User: The target is a thioredoxin domain-containing protein from Paenibacillus.

Target sequence: MKAVTERELLDRLEWLERLAGRKMEGEPVVVFLHTPFCGTCAAARKMLHIVEHILPDVEILEADVNFLPAVVNRYQIRSVPALMTAGSTPNKEPEVLYRMGSVEDILNFVRRVKP

Starting minibinder: NRLSPATARSLFAALREFRAEVMQMFREAEAAGGAGEEMLRDAEFNAALYMQVLRDLHRLYPEEIDEYRRQLQ

Structure prediction before any mutation:
């Protein structure tokens, strides 16, 4: 997974919002939200590493929520681990998955962001 | 529903890497002796997670996971 800063993440999300406003397709954002020393985050990371190999065309980003005050506030991130997806579908808000209980749950969630 | 051969090879490599990581965690916990109890608990947790991932994948991709298990022999 590729680590990103808040600025990099916001730039990608804002770009998708602009494309959606113009009814244009763009690369979806898939971002793993975590903290250091979080046991459930560690389990989620292992499952996401497996998902990356099943879905090689999907780039999964990662970021520490302690450095994401604007993202946490804007998207109302209430806990970690969390997986957020955003696409260029008009009038569709980003979705967040908090229950990463299985590889199947993650696969089904990520696949919803692609048309 | 089947994985392509290239995707299956990539998945198998990732599963072997995860398995090897778990084995290394056990070796490090053993090398730490009495100081390694937390490391042993972490190794046991990751072993259980690896087995859970295999069960989930076997449900989704039974033929591919049967082949993976044969390759481990």
């Amino acid at each position: 997974m590729k680590a990103v800063t808040e600025r990099e993440l916001l730039d990608r999300l804002e770009w998708l919002e602009r494309l959606a406003g113009r009814k244009m397709e763009g690369e979806p954002v898939v971002v793993f939200l975590h903290t250091p020393f979080c046991g459930t985050c560690a389990a989620a990371r292992k499952m996401l590493h497996i998902v990356e190999h099943i879905l090689p065309d999907v780039e999964i980003l990662e970021a520490d929520v302690n450095f994401l005050p604007a993202v946490v506030n804007r998207y109302q991130i209430r806990s970690v681990p969390a997986l957020m997806t955003a696409g260029s579908t008009p009038n569709k808000e980003p979705e967040v998955l908090y229950r990463m209980g299985s590889v199947e749950d993650i696969l089904n969630f990520v696949r919803r962001v692609k048309p | 529903n089947r994985l392509s051969p290239a995707t299956a090879r990539s998945l198998f490599a990732a599963l072997r890497e995860f398995r090897a990581e778990v084995m290394q965690m056990f070796r490090e916990a053993e090398a730490a002796g009495g100081a390694g109890e937390e490391m042993l608990r972490d190794a046991e947790f990751n072993a259980a997670l690896y087995m859970q991932v295999l069960r989930d994948l076997h449900r989704l991709y039974p033929e591919e996971i049967d082949e993976y298990r044969r390759q481990l022999q």

All structures and binding outcomes here are computed predictions, not measurements.

Does changing the binder's leucine 49 to phenylalanine gain or lose affinity?

Reply: It loses predicted affinity. Binder Leu49, on helix 2, rests against the target's Ala43, Lys46 and Met47, whereas the Phe49 design cannot be placed reliably. Both side chains are hydrophobic, so the larger, rigid ring may be the obstacle. The starting design remains the template, the best so far and the basis for substitutions.

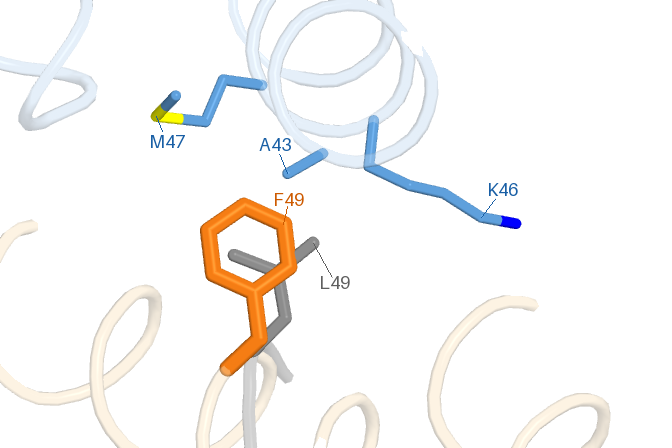
Leucine 49 to phenylalanine, with the old side chain gray, the new one orange, and target Ala43, Lys46 and Met47 blue. These views use one predicted model apiece and draw its polar contacts as dashes; a bond that most other predictions lack is treated as absent in the text.

User: Does leucine 15 to glutamine, together with aspartate 56 to leucine, compromise recognition of the target?

Reply: Yes, predicted recognition is severely compromised. In the template, Leu15 lies against target Ile50, and Asp56 grazes target Ser102 and Val103. The new design has no dependable binding arrangement. Making a hydrophobic contact polar could be costly, but the two effects cannot be separated. Neither substitution is kept.

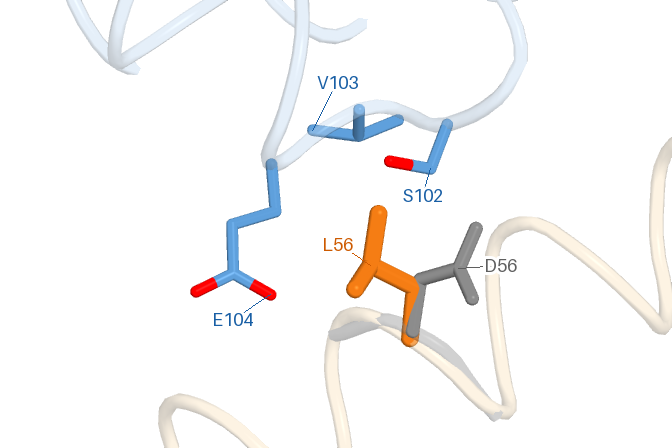
Aspartate 56 to leucine, overlaid on the template's pose, near target Ser102, Val103 and Glu104.

User: Should I expect glutamine 52 to arginine to boost binding?

Reply: No, expect essentially no change. Binder Gln52 hydrogen-bonds to the backbone of target Gly101, while Arg52 only brushes that residue and target Met47. This suggests the bond is dispensable, at least with another long polar side chain in place. The template keeps Gln52.

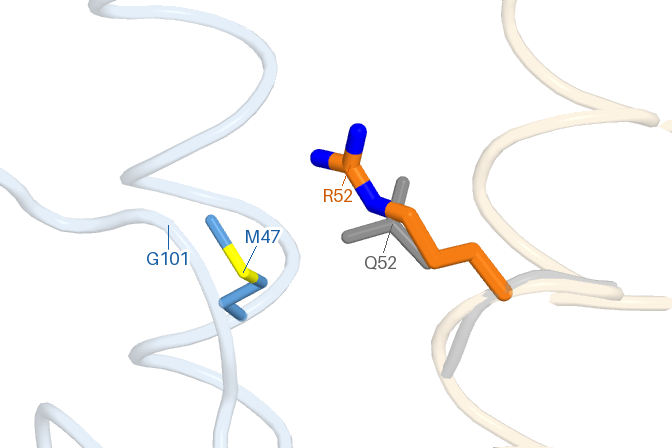
Glutamine 52 to arginine, beside target Met47 and Gly101.

User: Does the design with leucine 60 to serine gain or lose affinity?

Reply: It is predicted to lose affinity. Binder Leu60 leans on target Glu104, which the short Ser60 scarcely reaches. Binder Leu57 gains contact with target Ile50, but this apparently does not make up for the missing leucine surface. Leu60 stays.

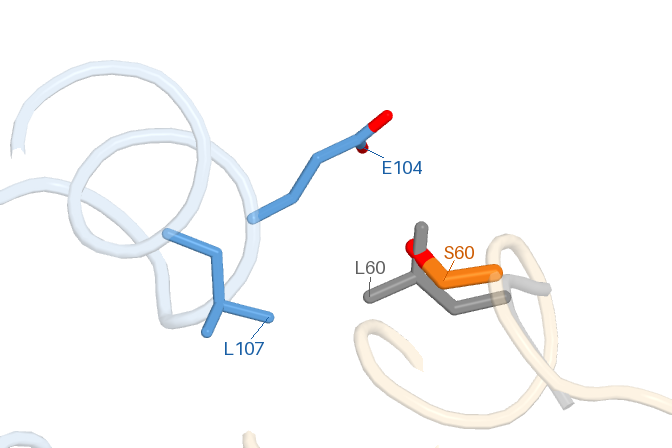
Leucine 60 to serine, with target Glu104 and Leu107.

User: Is recognition compromised by combining leucine 49 to glutamate with valine 53 to methionine?

Reply: Yes, modelled recognition suffers. Binder Glu49 retains only a faint touch on target Ala43, giving up leucine's contacts with target Lys46 and Met47. Binder Met53 keeps valine's contacts with target Ile50 and Val103 and adds Met47. Elsewhere in the binder, Leu11 shifts from target Ile54 to Ile50, Leu57 also meets target Ile50, and Phe45 leaves target Ala43. A charge at a packing position may unsettle the interface, though either substitution could contribute. Both are dropped.

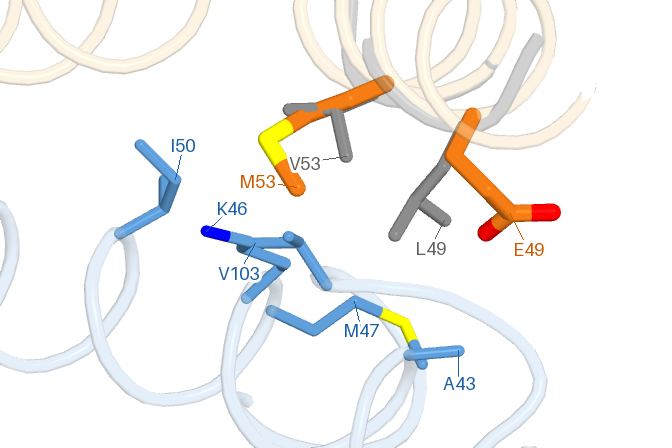
Leucine 49 to glutamate and valine 53 to methionine, among target Ala43, Lys46, Met47, Ile50 and Val103.

User: Should leucine 49 to lysine boost binding?

Reply: No, expect a steep decline. Leucine's fit against target Ala43, Lys46 and Met47 gives way to an uncertain complex. Lysine would put a positive charge near target Lys46, but repulsion would not explain the phenylalanine result. The likelier common thread is a need for a nonpolar side chain of leucine's size and shape. The template is unchanged.

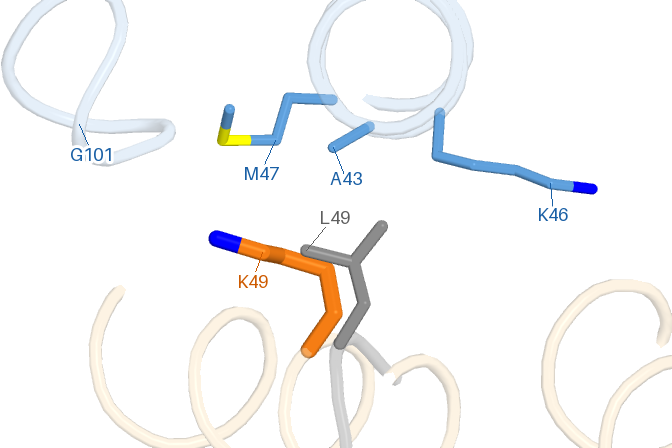
Leucine 49 to lysine, near target Ala43, Lys46, Met47 and Gly101.

User: Is affinity gained or lost with phenylalanine 18 to tryptophan plus tyrosine 61 to lysine?

Reply: A great deal of predicted affinity is lost. Binder Phe18 lies along target Lys46, and Tyr61, in a binder loop, covers target Ile54. With both replaced, no trustworthy placement emerges. Tryptophan may be too bulky, or lysine a poor partner for isoleucine, but this design cannot tell those apart. Both original rings stay.

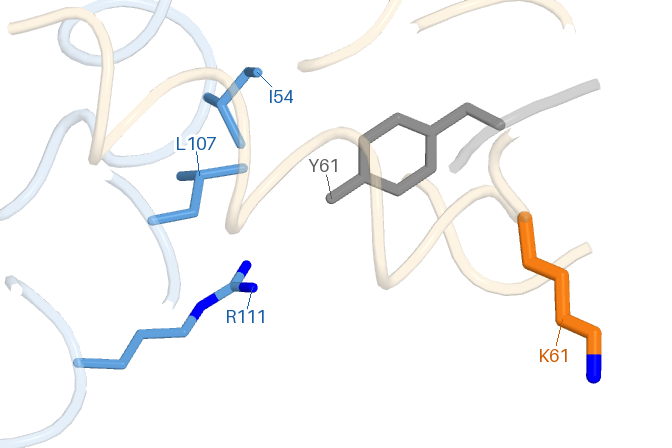
Tyrosine 61 to lysine, overlaid on the template's pose, near target Ile54, Leu107 and Arg111.

User: Does serine 10 to asparagine, with leucine 57 to isoleucine, compromise recognition?

Reply: Yes, recognition is predicted to weaken. Binder Ser10 hydrogen-bonds to target His53, which Asn10 merely skims. Binder Leu57 lightly touches target Ile50, Ile54 and Val103, while Ile57 settles against Ile54. The lost hydrogen bond may outweigh that firmer contact, although neither substitution is isolated. Neither carries forward.

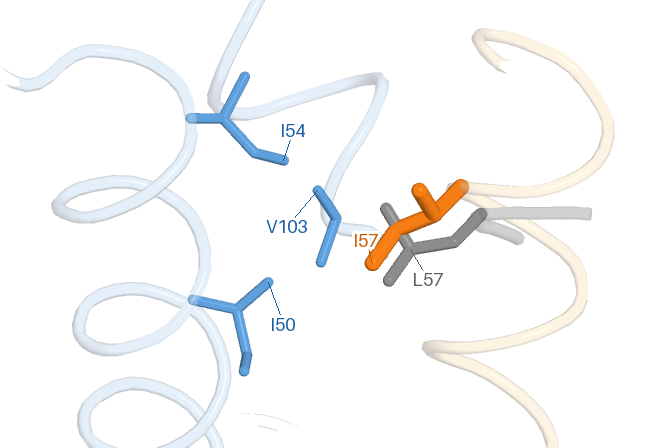
Leucine 57 to isoleucine, with target Ile50, Ile54 and Val103.

User: Should I expect a boost in binding from serine 10 to leucine alone?

Reply: No, expect a decline. Leucine lacks the hydroxyl that lets binder Ser10 bond to target His53, and this design's position on the target is unresolved. Together with the asparagine design, it suggests that a small hydrogen-bonding side chain suits this spot. Ser10 is retained.

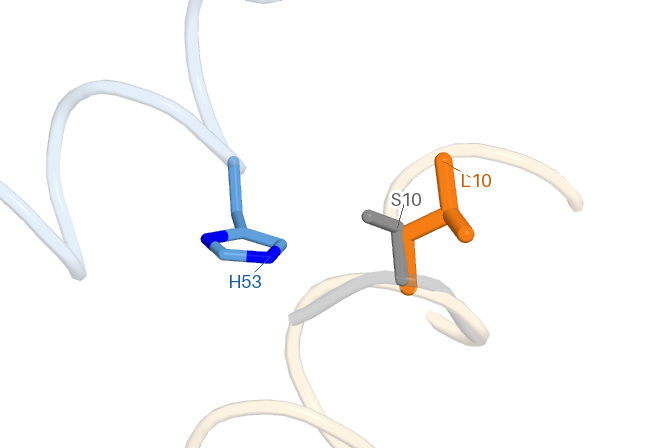
Serine 10 to leucine, beside target His53.

User: Does pairing leucine 11 to aspartate with valine 53 to threonine gain or lose affinity?

Reply: It loses heavily in computed affinity. Binder Leu11 contacts target Ile54, and binder Val53 nestles against target Ile50 and Val103. The new design yields no reliable complex. Both substitutions bring polar groups to a hydrophobic patch, where shedding water is probably costly, but their separate shares are unknown. The template stands.

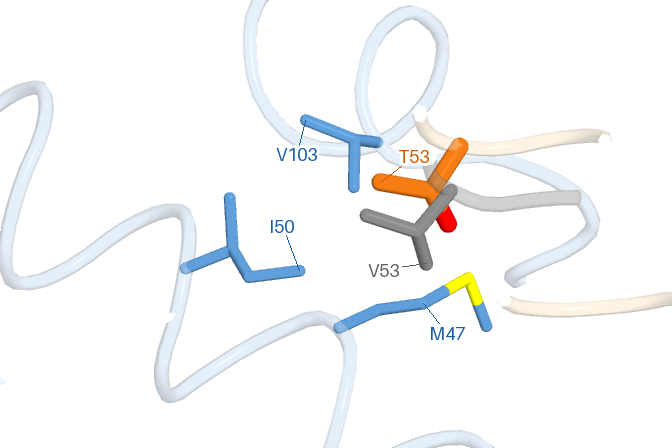
Valine 53 to threonine, near target Met47, Ile50 and Val103.

User: Does leucine 57 to tyrosine compromise recognition?

Reply: Yes, predicted recognition falls sharply. Binder Leu57 makes only glancing contact with target Ile50, Ile54 and Val103, yet with Tyr57 there is no convincing binding mode. Light contact need not mean spare room, and a large ring tipped with a hydroxyl may simply not fit. Leu57 stays.

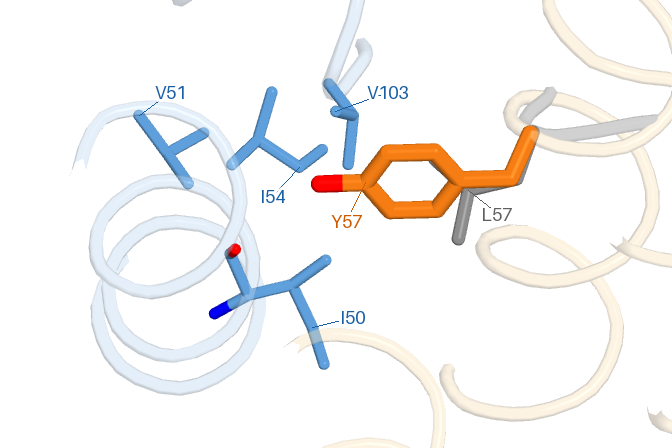
Leucine 57 to tyrosine, overlaid on the template's pose, among target Ile50, Val51, Ile54 and Val103.

User: Should I expect threonine 7 to isoleucine to boost binding?

Reply: Yes, a boost is predicted. Binder Thr7, on helix 1, sits against target Ile54, and Ile7 keeps that contact while also reaching Pro56 in a target loop. Isoleucine shares threonine's branching near the backbone but is longer and wholly nonpolar, which plausibly suits these two hydrophobic partners. This design becomes the template.

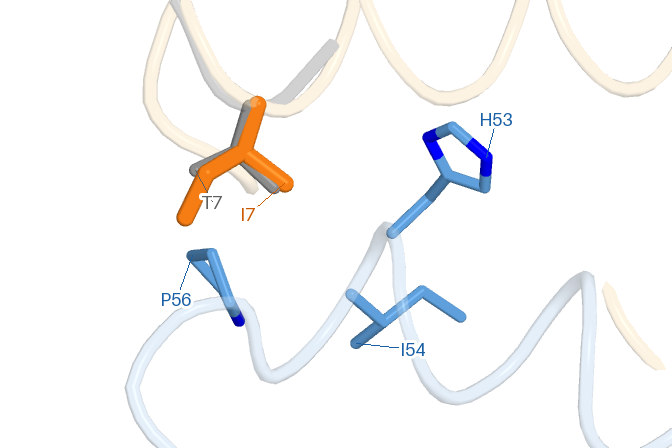
Threonine 7 to isoleucine, with target His53, Ile54 and Pro56.

User: Relative to that template, does isoleucine 7 to tyrosine gain or lose affinity?

Reply: It loses much of its predicted affinity. Binder Tyr7 still meets target Pro56 but gives up Ile54, whereas Ile7 engages both. Reaching the proline is apparently not enough, and the long, flat ring may be poorly shaped to span the pair. Ile7 is kept.

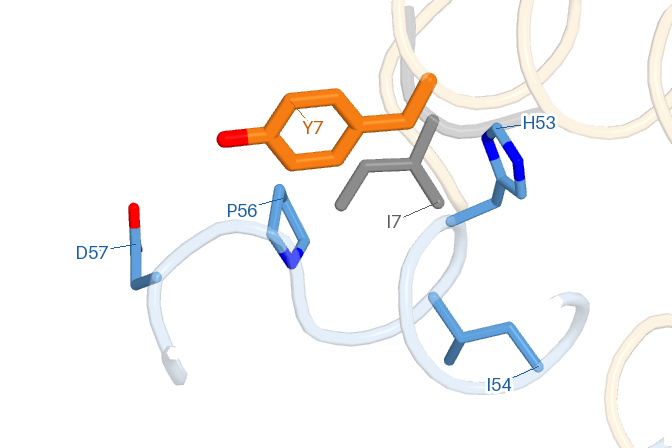
Isoleucine 7 to tyrosine, near target His53, Ile54, Pro56 and Asp57.

User: Do glutamate 37 to alanine and methionine 39 to leucine together compromise recognition?

Reply: No, predicted recognition improves. These positions on binder helix 2 make no lasting contact with the target before or after, so contacts do not explain the gain. Alanine and leucine both favor helices and might steady the fold, but that is conjecture, and neither can be credited alone. Both join Ile7 in the template.

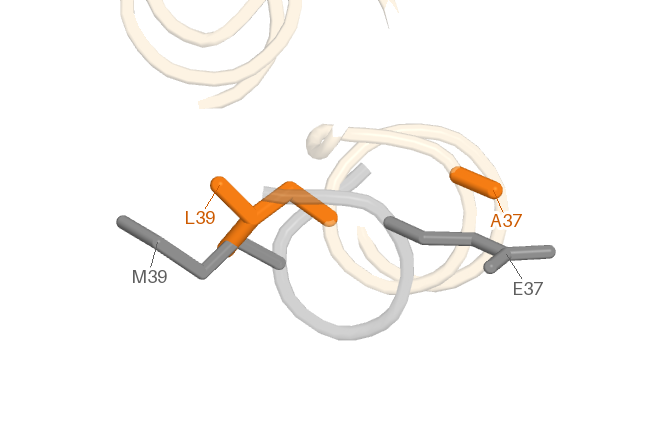
Glutamate 37 to alanine and methionine 39 to leucine, with no target residue close enough to draw.

User: Is isoleucine 7 to serine likely to boost binding?

Reply: No, expect a large decline. Where binder Ile7 presses against target Ile54 and Pro56, Ser7 only grazes target His53 and Pro56. Binder Leu11 also loses its contact with target Ile54. A small polar residue seems to leave this patch uncovered and loosen the neighboring helical turn. The template retains Ile7.

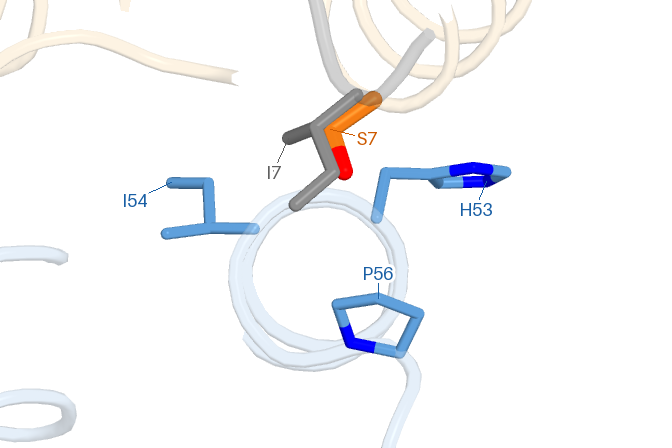
Isoleucine 7 to serine, beside target His53, Ile54 and Pro56.

User: Does alanine 48 to aspartate gain or lose affinity?

Reply: It gains predicted affinity. Neither Ala48 nor Asp48, on binder helix 2, touches the target consistently, so the contacts offer no explanation. The added negative charge could act at a distance or within the binder, though this is speculative. Asp48 enters the template.

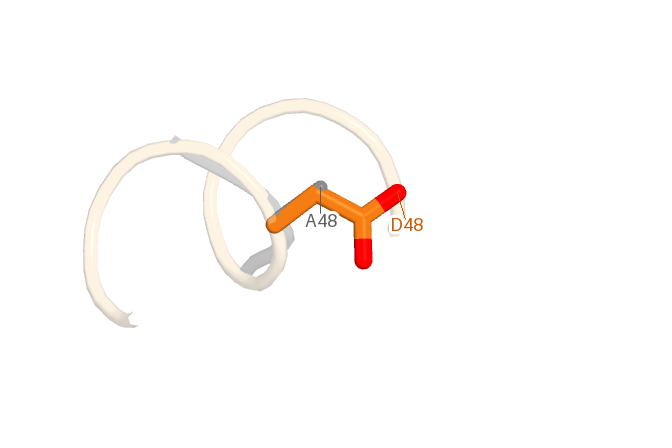
Alanine 48 to aspartate, with no target residue within drawing range.

User: Does leucine 60 to asparagine compromise recognition?

Reply: Yes, modelled recognition is badly compromised. Binder Asn60 still lies against target Glu104, as Leu60 does. However, a backbone hydrogen bond between binder Ser10 and target His53 disappears, and binder Tyr61 loses contact with target Ile54. Since serine also fares worse here, leucine's nonpolar bulk may help seat the wider interface. Leu60 stays.

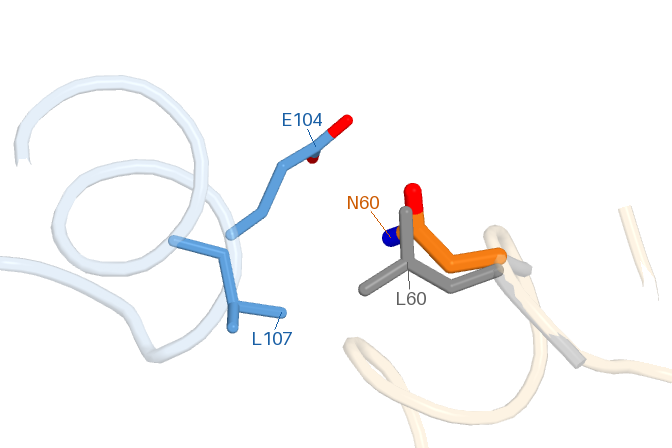
Leucine 60 to asparagine, with target Glu104 and Leu107.

User: Should I expect glutamate 21 to aspartate to boost binding?

Reply: No, expect about the same binding. Glu21 and Asp21, on binder helix 1, each form a salt bridge with target Lys46, so this pairing appears to tolerate a shorter side chain. The template keeps Glu21.

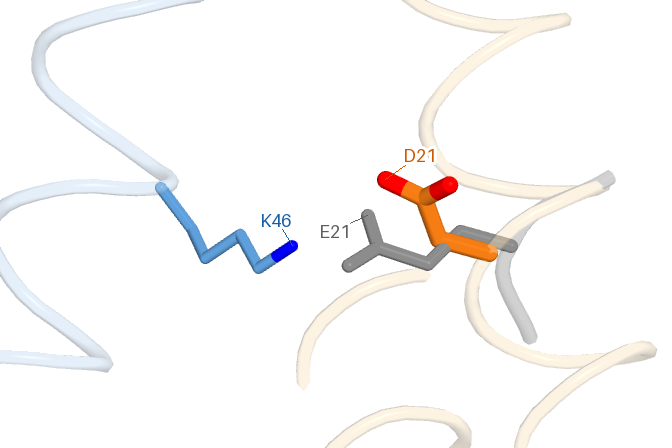
Glutamate 21 to aspartate, beside target Lys46.

User: Which design is best overall?

Reply: It is the one combining threonine 7 to isoleucine, glutamate 37 to alanine, methionine 39 to leucine and alanine 48 to aspartate. Its predicted binding is far better than the starting design's, and its interface is modelled with confidence.

Final sequence: NRLSPAIARSLFAALREFRAEVMQMFREAEAAGGAGAELLRDAEFNADLYMQVLRDLHRLYPEEIDEYRRQLQ

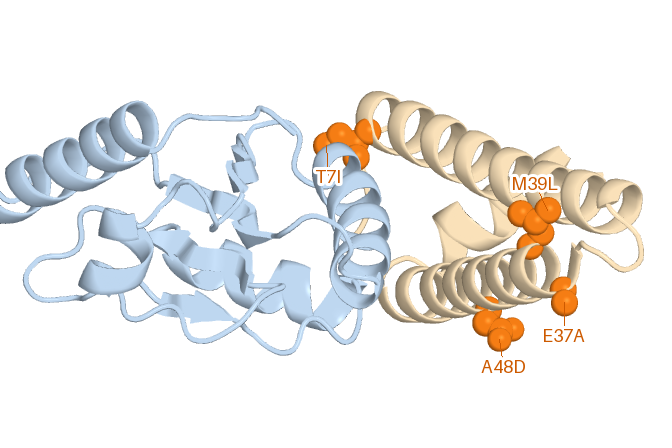
The whole final complex, with the target pale blue, the binder pale orange and side chains that differ from the start as orange spheres.

User: What does this target want from a binder?

Reply: The predictions favor closely fitted hydrophobic cover for target Ile50, Ile54, Pro56 and Val103, supplied by binder Ile7, Leu11, Val53 and Tyr61. Position 7 does best with a branched nonpolar side chain reaching both target Ile54 and Pro56. Binder Phe18, Phe45 and Leu49 extend the cover across target Ala43 and Lys46, while binder Ala14 meets target His53 and binder Leu60 meets target Glu104.

Among polar contacts, they favor a small serine at binder position 10, hydrogen-bonded to target His53. The final model also has salt bridges from binder Glu21 to target Lys46, where aspartate serves too, and from binder Arg59 to target Glu104. Binder Gln52 and Asp56 bond to the target backbone at Gly101 and Val103, respectively, though the first bond seems dispensable, and binder Tyr61 bonds to target Arg111. Outside the contacts, the binder benefits from Asp48 and from Ala37 with Leu39, for unclear reasons.

The predictions argue against aromatic rings at binder positions 7, 49 and 57, charge at 49, small polar residues at 7 and 60, and larger residues at 10. Less certainly, because the substitutions come in pairs, they also discourage polar or charged replacements for binder Leu11, Leu15, Val53 and Tyr61.